# An antibody Fv against a bifidobacterial methyltransferase

The surface covered by the binder ran across several β-strands of a type 11 methyltransferase from *Bifidobacterium pseudolongum*, taking in neighboring helices and loops. All structures and outcomes described here were predicted by computation, and none came from an experiment.

Target sequence: MGKDKQTLLLETLRVLKKGGTFAIHDIMSKARYGDMNAFVSKLKAMGYEDVQLIDTTDGKFMSRKEAVLLGLCGSTLLIGKK

Starting Fv, VH and VL: VH: QVQLQESGPGLVKPSETLSLTCTVSGGSILSSRYEWGWIRQPPGKGLEWIGSIYIGGVTFYNPSLKSRVTISVDTSKNQFSLKMNSMTAADTAVYYCARIKLPDIGGILDIGNGSIDYWGQGTLVTVSS VL: QSALTQPPSVSGAPGQRVAISCTGSSAVNFDDFDVHWYQQLPRTAPKLLIYGNDKRASGVPDRFSGSQSGTSASLVITGLQPEDEADYFCQSYDRSLRARVFGTGTKVTVL

Folding the sequences together gives this model.
Amino acid sequence: MGKDKQTLLLETLRVLKKGGTFAIHDIMSKARYGDMNAFVSKLKAMGYEDVQLIDTTDGKFMSRKEAVLLGLCGSTLLIGKK
Amino acid sequence: QVQLQESGPGLVKPSETLSLTCTVSGGSILSSRYEWGWIRQPPGKGLEWIGSIYIGGVTFYNPSLKSRVTISVDTSKNQFSLKMNSMTAADTAVYYCARIKLPDIGGILDIGNGSIDYWGQGTLVTVSS
Amino acid sequence: QSALTQPPSVSGAPGQRVAISCTGSSAVNFDDFDVHWYQQLPRTAPKLLIYGNDKRASGVPDRFSGSQSGTSASLVITGLQPEDEADYFCQSYDRSLRARVFGTGTKVTVL
């Protein structure tokens, strides 16, 4: 289940134009996406640059109240350069 | 439907900091589908991208301006802002705030290929001694 | 200088066809990064005209079309109208600067 999501992400990233910044914003639970910290390490080893996971509901950009109201608690941004 | 409105001073002294705010109405700035950006145009001249901010506080700056520029958001007011330090006469321009729409390819947002689909009306900033 | 070069001006009579070129560099390749076009009517803010190389923005007449190949892109206006008199800017992404870049701008004059 988590491996299926990571495989789909790799396929989509493969066909993206080179040299640009990519982003995925989703609820990235381990059940849905698998180990995303390991996935970040894998992307870095493949040559993707500046790969980060950012918690978008930690209060810096979106308040906890806003995240609850919008159903976005636990939302994560995966961002990097191809 | 979405509207962007710049606000801030029209006159800035040399070496001082420009501070502009863009108020967004008709849509939320809390979206992974858009960046929120600033572009400027010296009178009678072309357009220059300054930078943008994306969800999670991620910023992208024109490298020629990066050392002087900070872009930030205030989600409670649905606003984003530009600060530009050390202003000179060369910085006299109309400043536009903008929404940048990101292409979606299989659930992945392609930030490098975003287009500016809404512009503010622009505000003239004059740097004068 | 700018990474995207446009002719300073083009002109045509009403009903004619005009084309505006946008030429990139080794750092700006339209096979990798899209070109977008903006129209700026006198004393107004720019507005999006063409995005993703060839897609018309909402409300843009079909007499406007875009194309690209390699480091060259083109905006074509057929059936030129007096209200098309404006400045036109292309925009893309410079991979070496890692920044959005605009073309030098083209004034279209309707005779």
């Amino acid at each position: 289940m988590g491996k299926d999501k990571q495989t789909l992400l790799l396929e989509t990233l493969r066909v993206l134009k080179k040299g640009g910044t990519f982003a995925i914003h989703d609820i990235m639970s381990k059940a849905r996406y698998g180990d995303m910290n390991a996935f970040v390490s894998k992307l870095k080893a493949m040559g993707y640059e500046d790969v980060q996971l950012i918690d978008t509901t930690d209060g810096k950009f979106m308040s906890r109240k806003e995240a609850v109201l919008l159903g976005l608690c636990g939302s994560t941004l995966l961002i990097g350069k191809k | 439907q979405v509207q962007l409105q710049e606000s801030g001073p029209g006159l800035v002294k040399p070496s001082e900091t420009l501070s502009l705010t863009c108020t967004v109405s008709g849509g939320s700035i809390l979206s992974s589908r858009y960046e929120w950006g600033w572009i400027r145009q010296p009178p009678g001249k072309g357009l220059e991208w300054i930078g943008s901010i994306y969800i999670g506080g991620v910023t992208f700056y024109n490298p020629s301006l990066k050392s002087r520029v900070t872009i930030s958001v205030d989600t409670s007011k649905n606003q984003f802002s530009l600060k530009m330090n050390s202003m000179t006469a060369a910085d006299t321009a109309v400043y536009y705030c903008a929404r940048i729409k990101l292409p979606d390819i299989g659930g992945i947002l392609d930030i490098g290929n975003g287009s500016i689909d809404y512009w503010g009306q622009g505000t003239l900033v004059t740097v004068s001694s | 200088q700018s990474a995207l070069t446009q002719p300073p001006s083009v002109s045509g009579a009403p009903g004619q066809r005009v084309a505006i070129s946008c030429t990139g560099s080794s750092a700006v390749n339209f096979d990798d990064f899209d070109v977008h076009w903006y129209q700026q009517l006198p004393r107004t803010a720019p507005k999006l005209l063409i995005y993703g190389n060839d897609k018309r923005a909402s409300g843009v007449p079909d007499r406007f079309s875009g194309s690209q190949s390699g480091t060259s892109a083109s905006l074509v206006i057929t059936g030129l109208q007096p209200e098309d008199e404006a400045d036109y800017f292309c925009q893309s992404y410079d991979r070496s600067l890692r920044a959005r870049v605009f073309g030098t701008g083209t004034k279209v004059t309707v005779l």

Numbering runs sequentially along each chain, without an antibody numbering scheme. Binder residues are marked VH or VL, and unmarked residues belong to the target.

At the start, CDR-H3 lay along a target strand, with VH L109 and VH I111 hydrogen-bonding backbone to backbone with A23 and T21. VH I108 nestled among L9, T12, L13, F22 and I24. CDR-H1 and CDR-H2 covered H25, F61, M62 and L77, while VL met the charged residues K17, E49, D50 and K81. Each step was compared with the parent, the best design up to that point.

## CDR-L1 and CDR-H1

Step 1, VL D34P, left computed binding about level. The CDR-L1 aspartate had formed a salt bridge with K17, whereas proline made no lasting contact. Nearby VL D32 took up the bridge, which may have offset this and a few losses elsewhere. The starting design remained the parent.

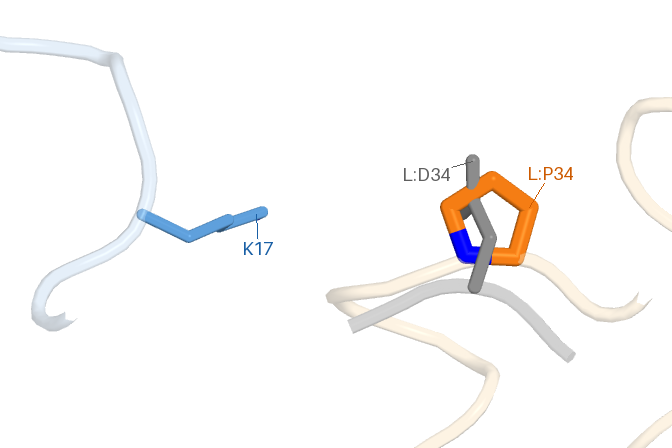
VL D34P near K17, with the old side chain in gray, the new one in orange and target residues in blue. In every panel, a dashed line is a polar contact in that particular model; the text follows the consensus of the predictions, so the two can differ.

In step 2, VH E35Q scored about the same as the parent and was not kept. Neither the acid nor the amide at this CDR-H1 position steadily touched the target. Elsewhere, VH V58 left I79 and VL D34 lost its bridge to K17, at no evident cost.

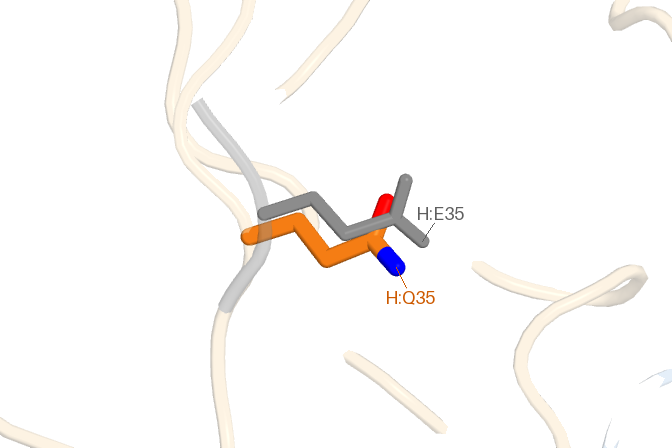
VH E35Q, with no target residue near enough to be drawn.

## The central strands and their hydrophobic flanks

Step 3 combined VH I55V/I108Q with VL R98K and was expected to be a far weaker binder. No reliable complex could be modelled. In the parent, VH I55 had rested on H25, F61 and L77, and VL R98 had paired with E49 and D50. Putting a polar amide into the largely hydrophobic pocket around VH I108 was a plausible cause, although the shorter valine or the lysine could have contributed.

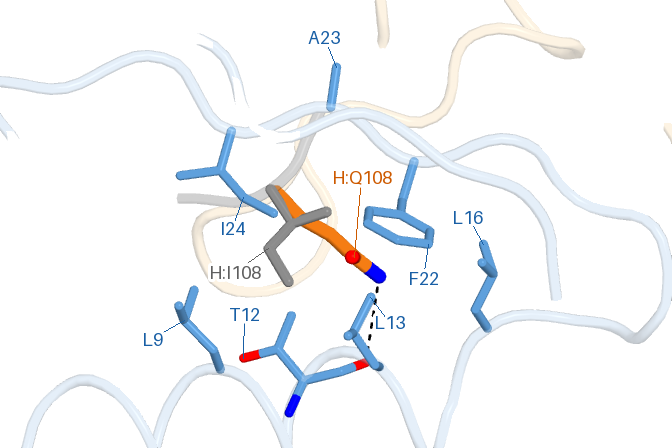
VH I108Q among L9, T12, L13, F22 and I24.

Computed binding hardly moved in step 4, VH L109I/I111Y with VL F33S, and the parent stood. Both new CDR-H3 residues kept the backbone hydrogen bonds to A23 and T21, though the tyrosine no longer packed against A23. The serine gave up the contacts of VL F33 with G19 and G20. Strand pairing relies on main-chain atoms, which probably explained the tolerance for different side chains.

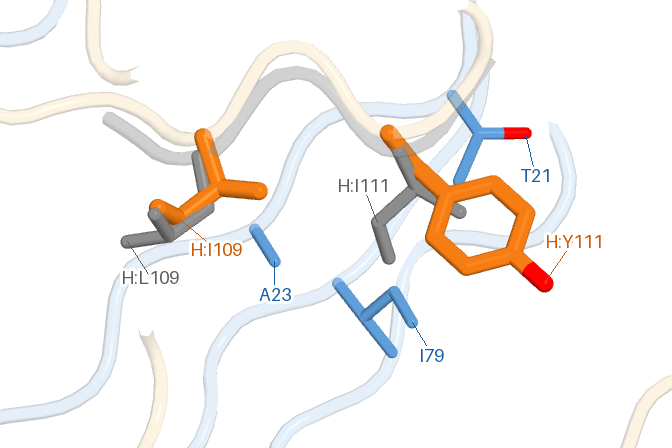
VH L109I/I111Y beside T21, A23 and I79.

With VH Y54A/G57T and VL Y93F, step 5 scored below the parent. The ring of VH Y54 had covered A23 and L77, and alanine reached neither. VH T57 gained contact with K60, but framework residue VH V73 lost F61. VL 93 only grazed G19 before and after. Removing the ring from a nonpolar surface was the likeliest cost, though it was not tested alone.

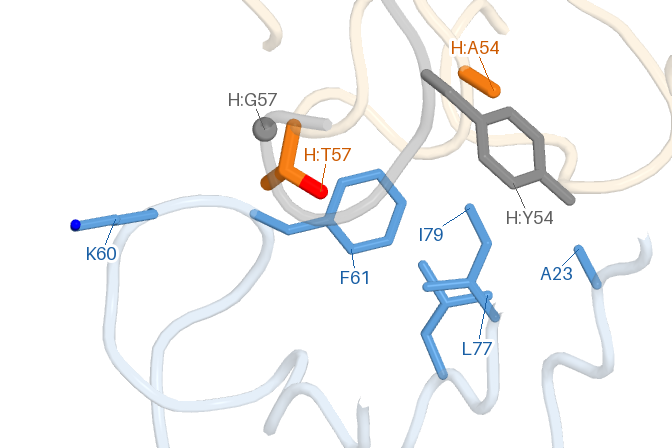
VH Y54A/G57T with A23, K60, F61 and L77.

Step 6, VH G56N/L109Y/N113Y, sent computed binding sharply down and yielded no dependable pose. VH G56 in CDR-H2 had lain just against I54, T56 and F61, where a side chain might not fit. VH L109 had paired with A23, and VH N113 had made no steady contact. Any of the three substitutions could have been responsible.

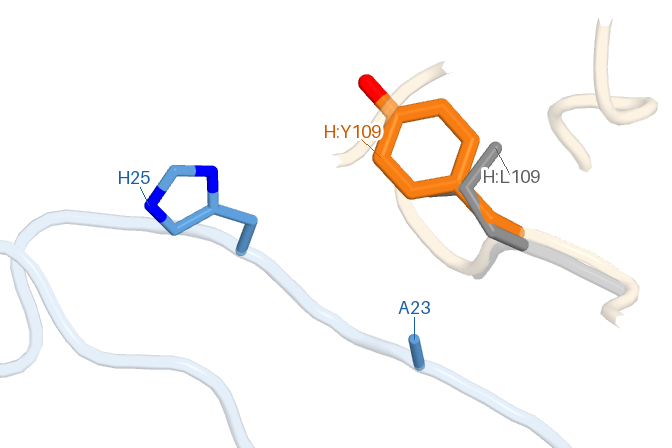
VH L109Y next to A23 and H25.

## The F61 patch and the T21–A23 strand

VH L30I, in step 7, was expected to be a stronger binder and became the parent. Leucine at this CDR-H1 position had packed against F61 and M62. Isoleucine kept both and also reached L70. Because this was a lone substitution, the gain could be assigned to it, probably because the β-branched shape fitted the hydrophobic patch better.

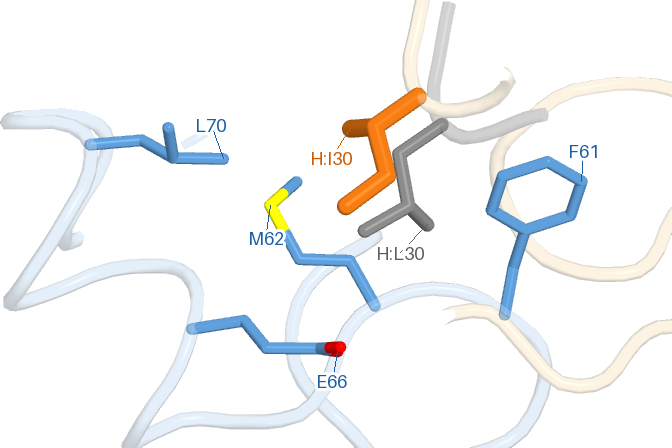
VH L30I with F61, M62, E66 and L70.

Step 8, VH L109P with VL D31F/D34N, scored far below the new parent, and its placement on the target was uncertain. Proline lacks an amide hydrogen and restricts the backbone, so it may have broken the pairing of VH 109 with A23. The CDR-L1 substitutions seemed less likely causes, since VL D31 had only brushed K17 and VL D34 had no stable contact in this parent.

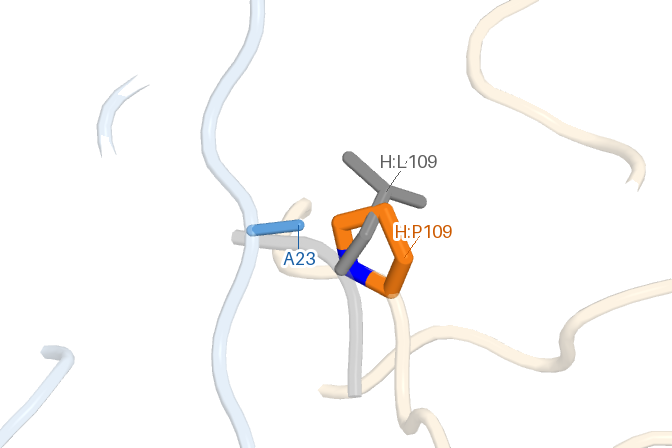
VH L109P beside A23.

For step 9, VL R95G, computed binding was essentially unchanged. The CDR-L3 arginine had scarcely reached K81, whereas glycine formed a backbone hydrogen bond to it. VL R98 also gained a hydrogen bond to T21 and no longer sat close to the like charge of K81. These changes looked favorable, but the substitution was not carried forward.

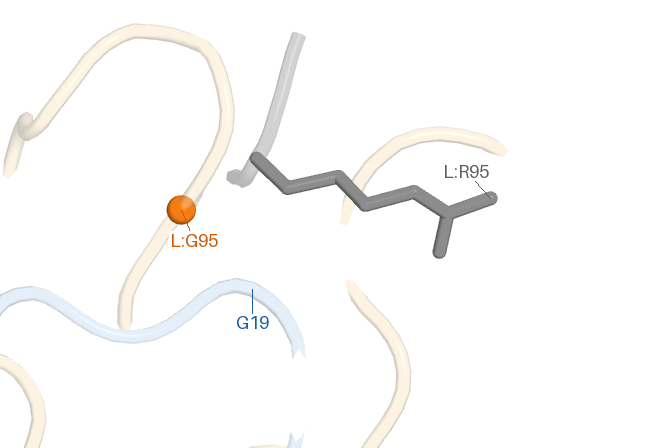
VL R95G near G19.

Step 10 introduced VH G56S/G112K and VL R98L, and was expected to bind far more weakly. No trustworthy complex emerged. Both glycines had lain at the target surface, VH G56 by T56 and F61 and VH G112 by T21, so added side chains may have crowded it. Leucine also could not maintain the salt bridge from VL R98 to D50.

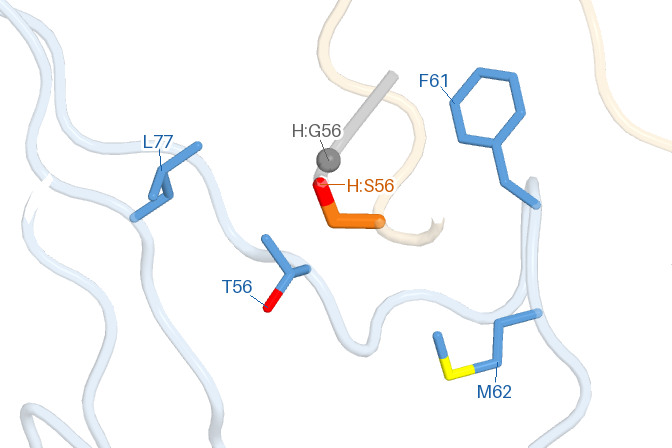
VH G56S near T56, F61, M62 and L77.

Computed binding also fell steeply in step 11, VH G56Y/G57A with VL Y93F. Here a pose was obtained, in which both new VH side chains packed on F61, while framework residues VH V73 and VH T75 lost their hold on it. VL 93 still only skimmed G19. The bulkier CDR-H2 appeared to have displaced existing packing around F61.

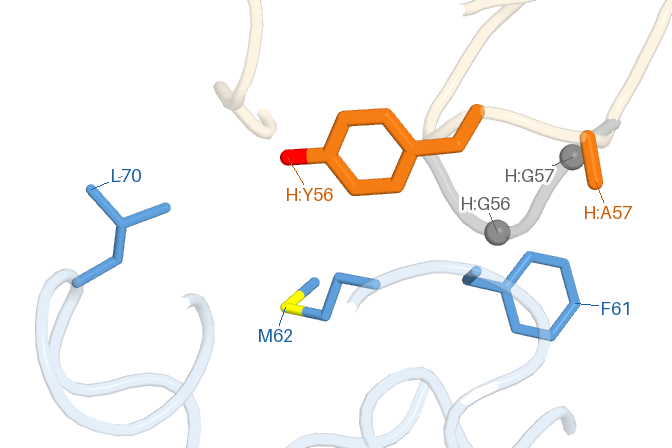
VH G56Y/G57A with F61, M62 and L70, the old binder laid onto the new pose.

## The polar rim and the adjoining loops

Step 12, VH I30R/I111L with VL R95E, scored level with the parent and was set aside. VH R30 kept F61 and M62, hydrogen-bonded to the F61 backbone and formed a salt bridge with E66. However, it lost L70, and VH T75 lost its hydrogen bond to E66. VH L111 preserved the pairing with T21 but not the packing on A23, while VL E95 bridged to K81. Polar gains and packing losses may have cancelled.

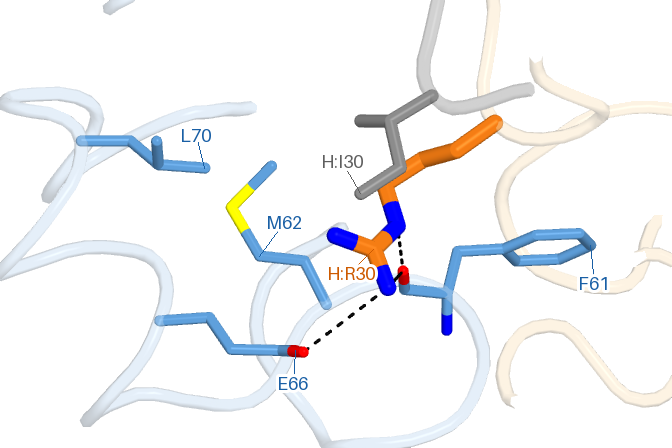
VH I30R with F61, M62, E66 and L70.

VL V28I made no appreciable difference to computed binding in step 13. Neither side chain at this CDR-L1 position held a contact with the target, and the parent was retained.

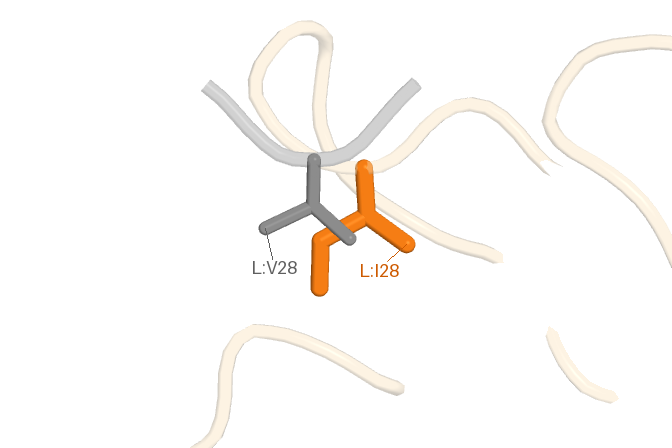
VL V28I, with no target residue within drawing range.

Step 14, VH I55M/G56W with VL D32Y, was expected to be a much weaker binder and gave no credible pose. VH I55 had packed on H25 and F61, and VL D32 had lightly touched K17 and K18. Yet another replacement of VH G56 had accompanied a large drop. This suggested a need for glycine's small size or backbone freedom, although the position was never changed alone.

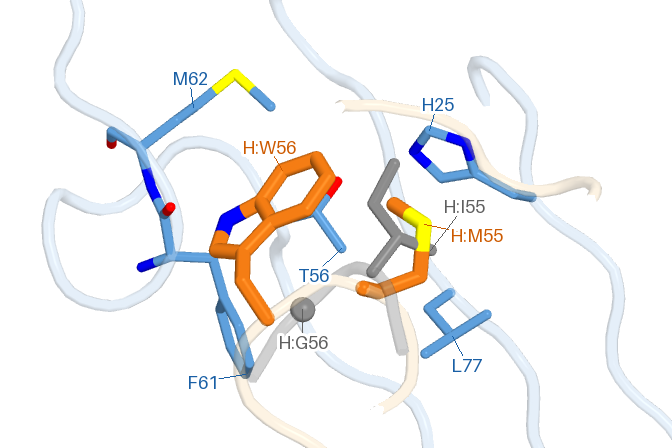
VH I55M/G56W with H25, T56, F61, M62 and L77.

In step 15, VL D32N scored on a par with the parent and was not adopted. Asparagine grazed K17 and K18 just as aspartate had, so the charge apparently contributed little in this parent.

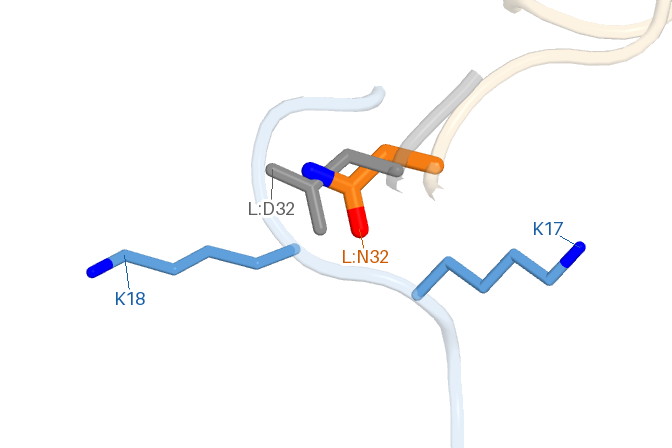
VL D32N beside K17 and K18.

Computed binding went up in step 16, VH R33D/E35Q with VL R95G, and this design became the parent. Neither CDR-H1 position had a steady target contact before or after. VL G95 again hydrogen-bonded to K81, and VH I111 gained packing on I79. VH E35Q and VL R95G had each been neutral alone, pointing to VH R33D or to the combination, but the contacts did not settle the cause.

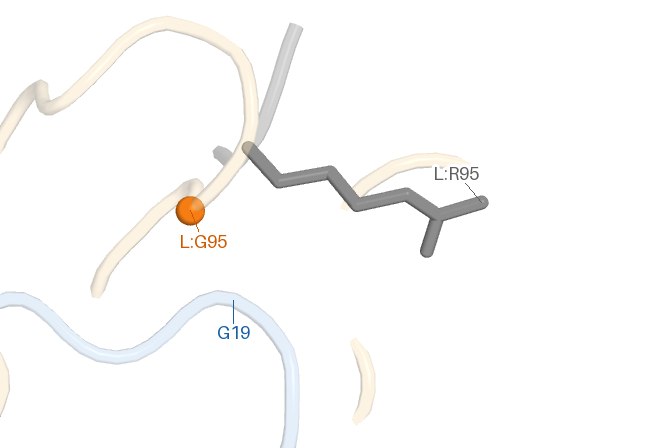
VL R95G close to G19.

Step 17, VH P103E/L109Y with VL D34P, scored above that parent and replaced it. VH 103 and VL 34 stayed out of steady contact, and VH Y109 kept the backbone bond to A23 while losing the packing there. New hydrogen bonds joined VH G106 to T12 and VH D110 to the T21 backbone, and VL D32 bridged to K17. Contacts with L77 and I79 and a hydrogen bond from VL D31 to K17 were lost. CDR-H3 may have settled differently, though no single substitution could be credited. Tyrosine was evidently acceptable at VH 109, shifting suspicion for step 6 toward the other substitutions.

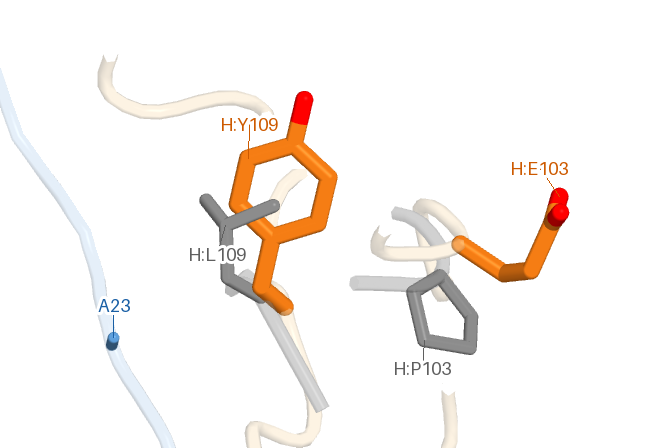
VH P103E/L109Y, with A23 drawn.

## What the target wanted from a binder

The best design came from step 17 and carried VH L30I/R33D/E35Q/P103E/L109Y and VL D34P/R95G. It was expected to be a far stronger binder than the starting Fv, and its interface was modelled with confidence.

Final Fv: VH: QVQLQESGPGLVKPSETLSLTCTVSGGSIISSDYQWGWIRQPPGKGLEWIGSIYIGGVTFYNPSLKSRVTISVDTSKNQFSLKMNSMTAADTAVYYCARIKLEDIGGIYDIGNGSIDYWGQGTLVTVSS VL: QSALTQPPSVSGAPGQRVAISCTGSSAVNFDDFPVHWYQQLPRTAPKLLIYGNDKRASGVPDRFSGSQSGTSASLVITGLQPEDEADYFCQSYDGSLRARVFGTGTKVTVL

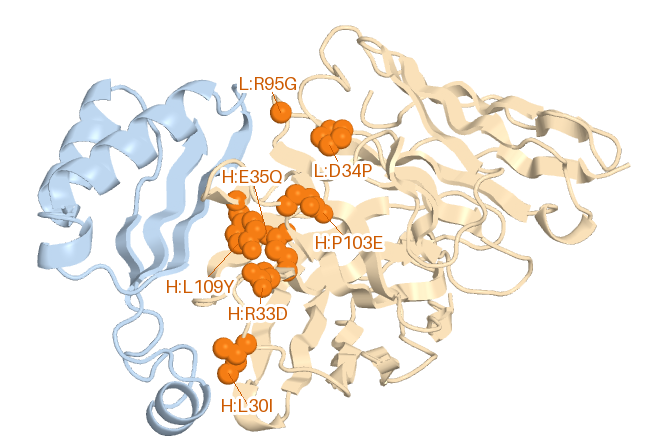
The whole final complex, with the target in pale blue, the binder in pale orange and side chains that differ from the start as orange spheres.

The predictions favored a CDR-H3 that paired with T21 and A23 through the backbones of VH 111 and VH 109, both of which accepted several aliphatic or aromatic side chains. Around this pairing they favored hydrophobic packing: isoleucine at VH 108 in the L9/L13/F22/I24 pocket, tyrosine at VH 54 over A23 and L77, and isoleucine at VH 55 against H25 and F61. Isoleucine at VH 30, on F61, M62 and L70, was the only gain traced to a single substitution.

The VL rim was more permissive. An acid near K17 suited the chemistry, but individual salt bridges could be gained or lost with little computed effect. VL R98 was present in every design that held its ground, and ended up hydrogen-bonded to the backbones of G19, G20 and K82.

The predictions argued against any side chain at VH 56, proline at VH 109, a polar residue at VH 108 and removal of the VH 54 ring. Each of these cautions was an inference from steps that changed several residues together.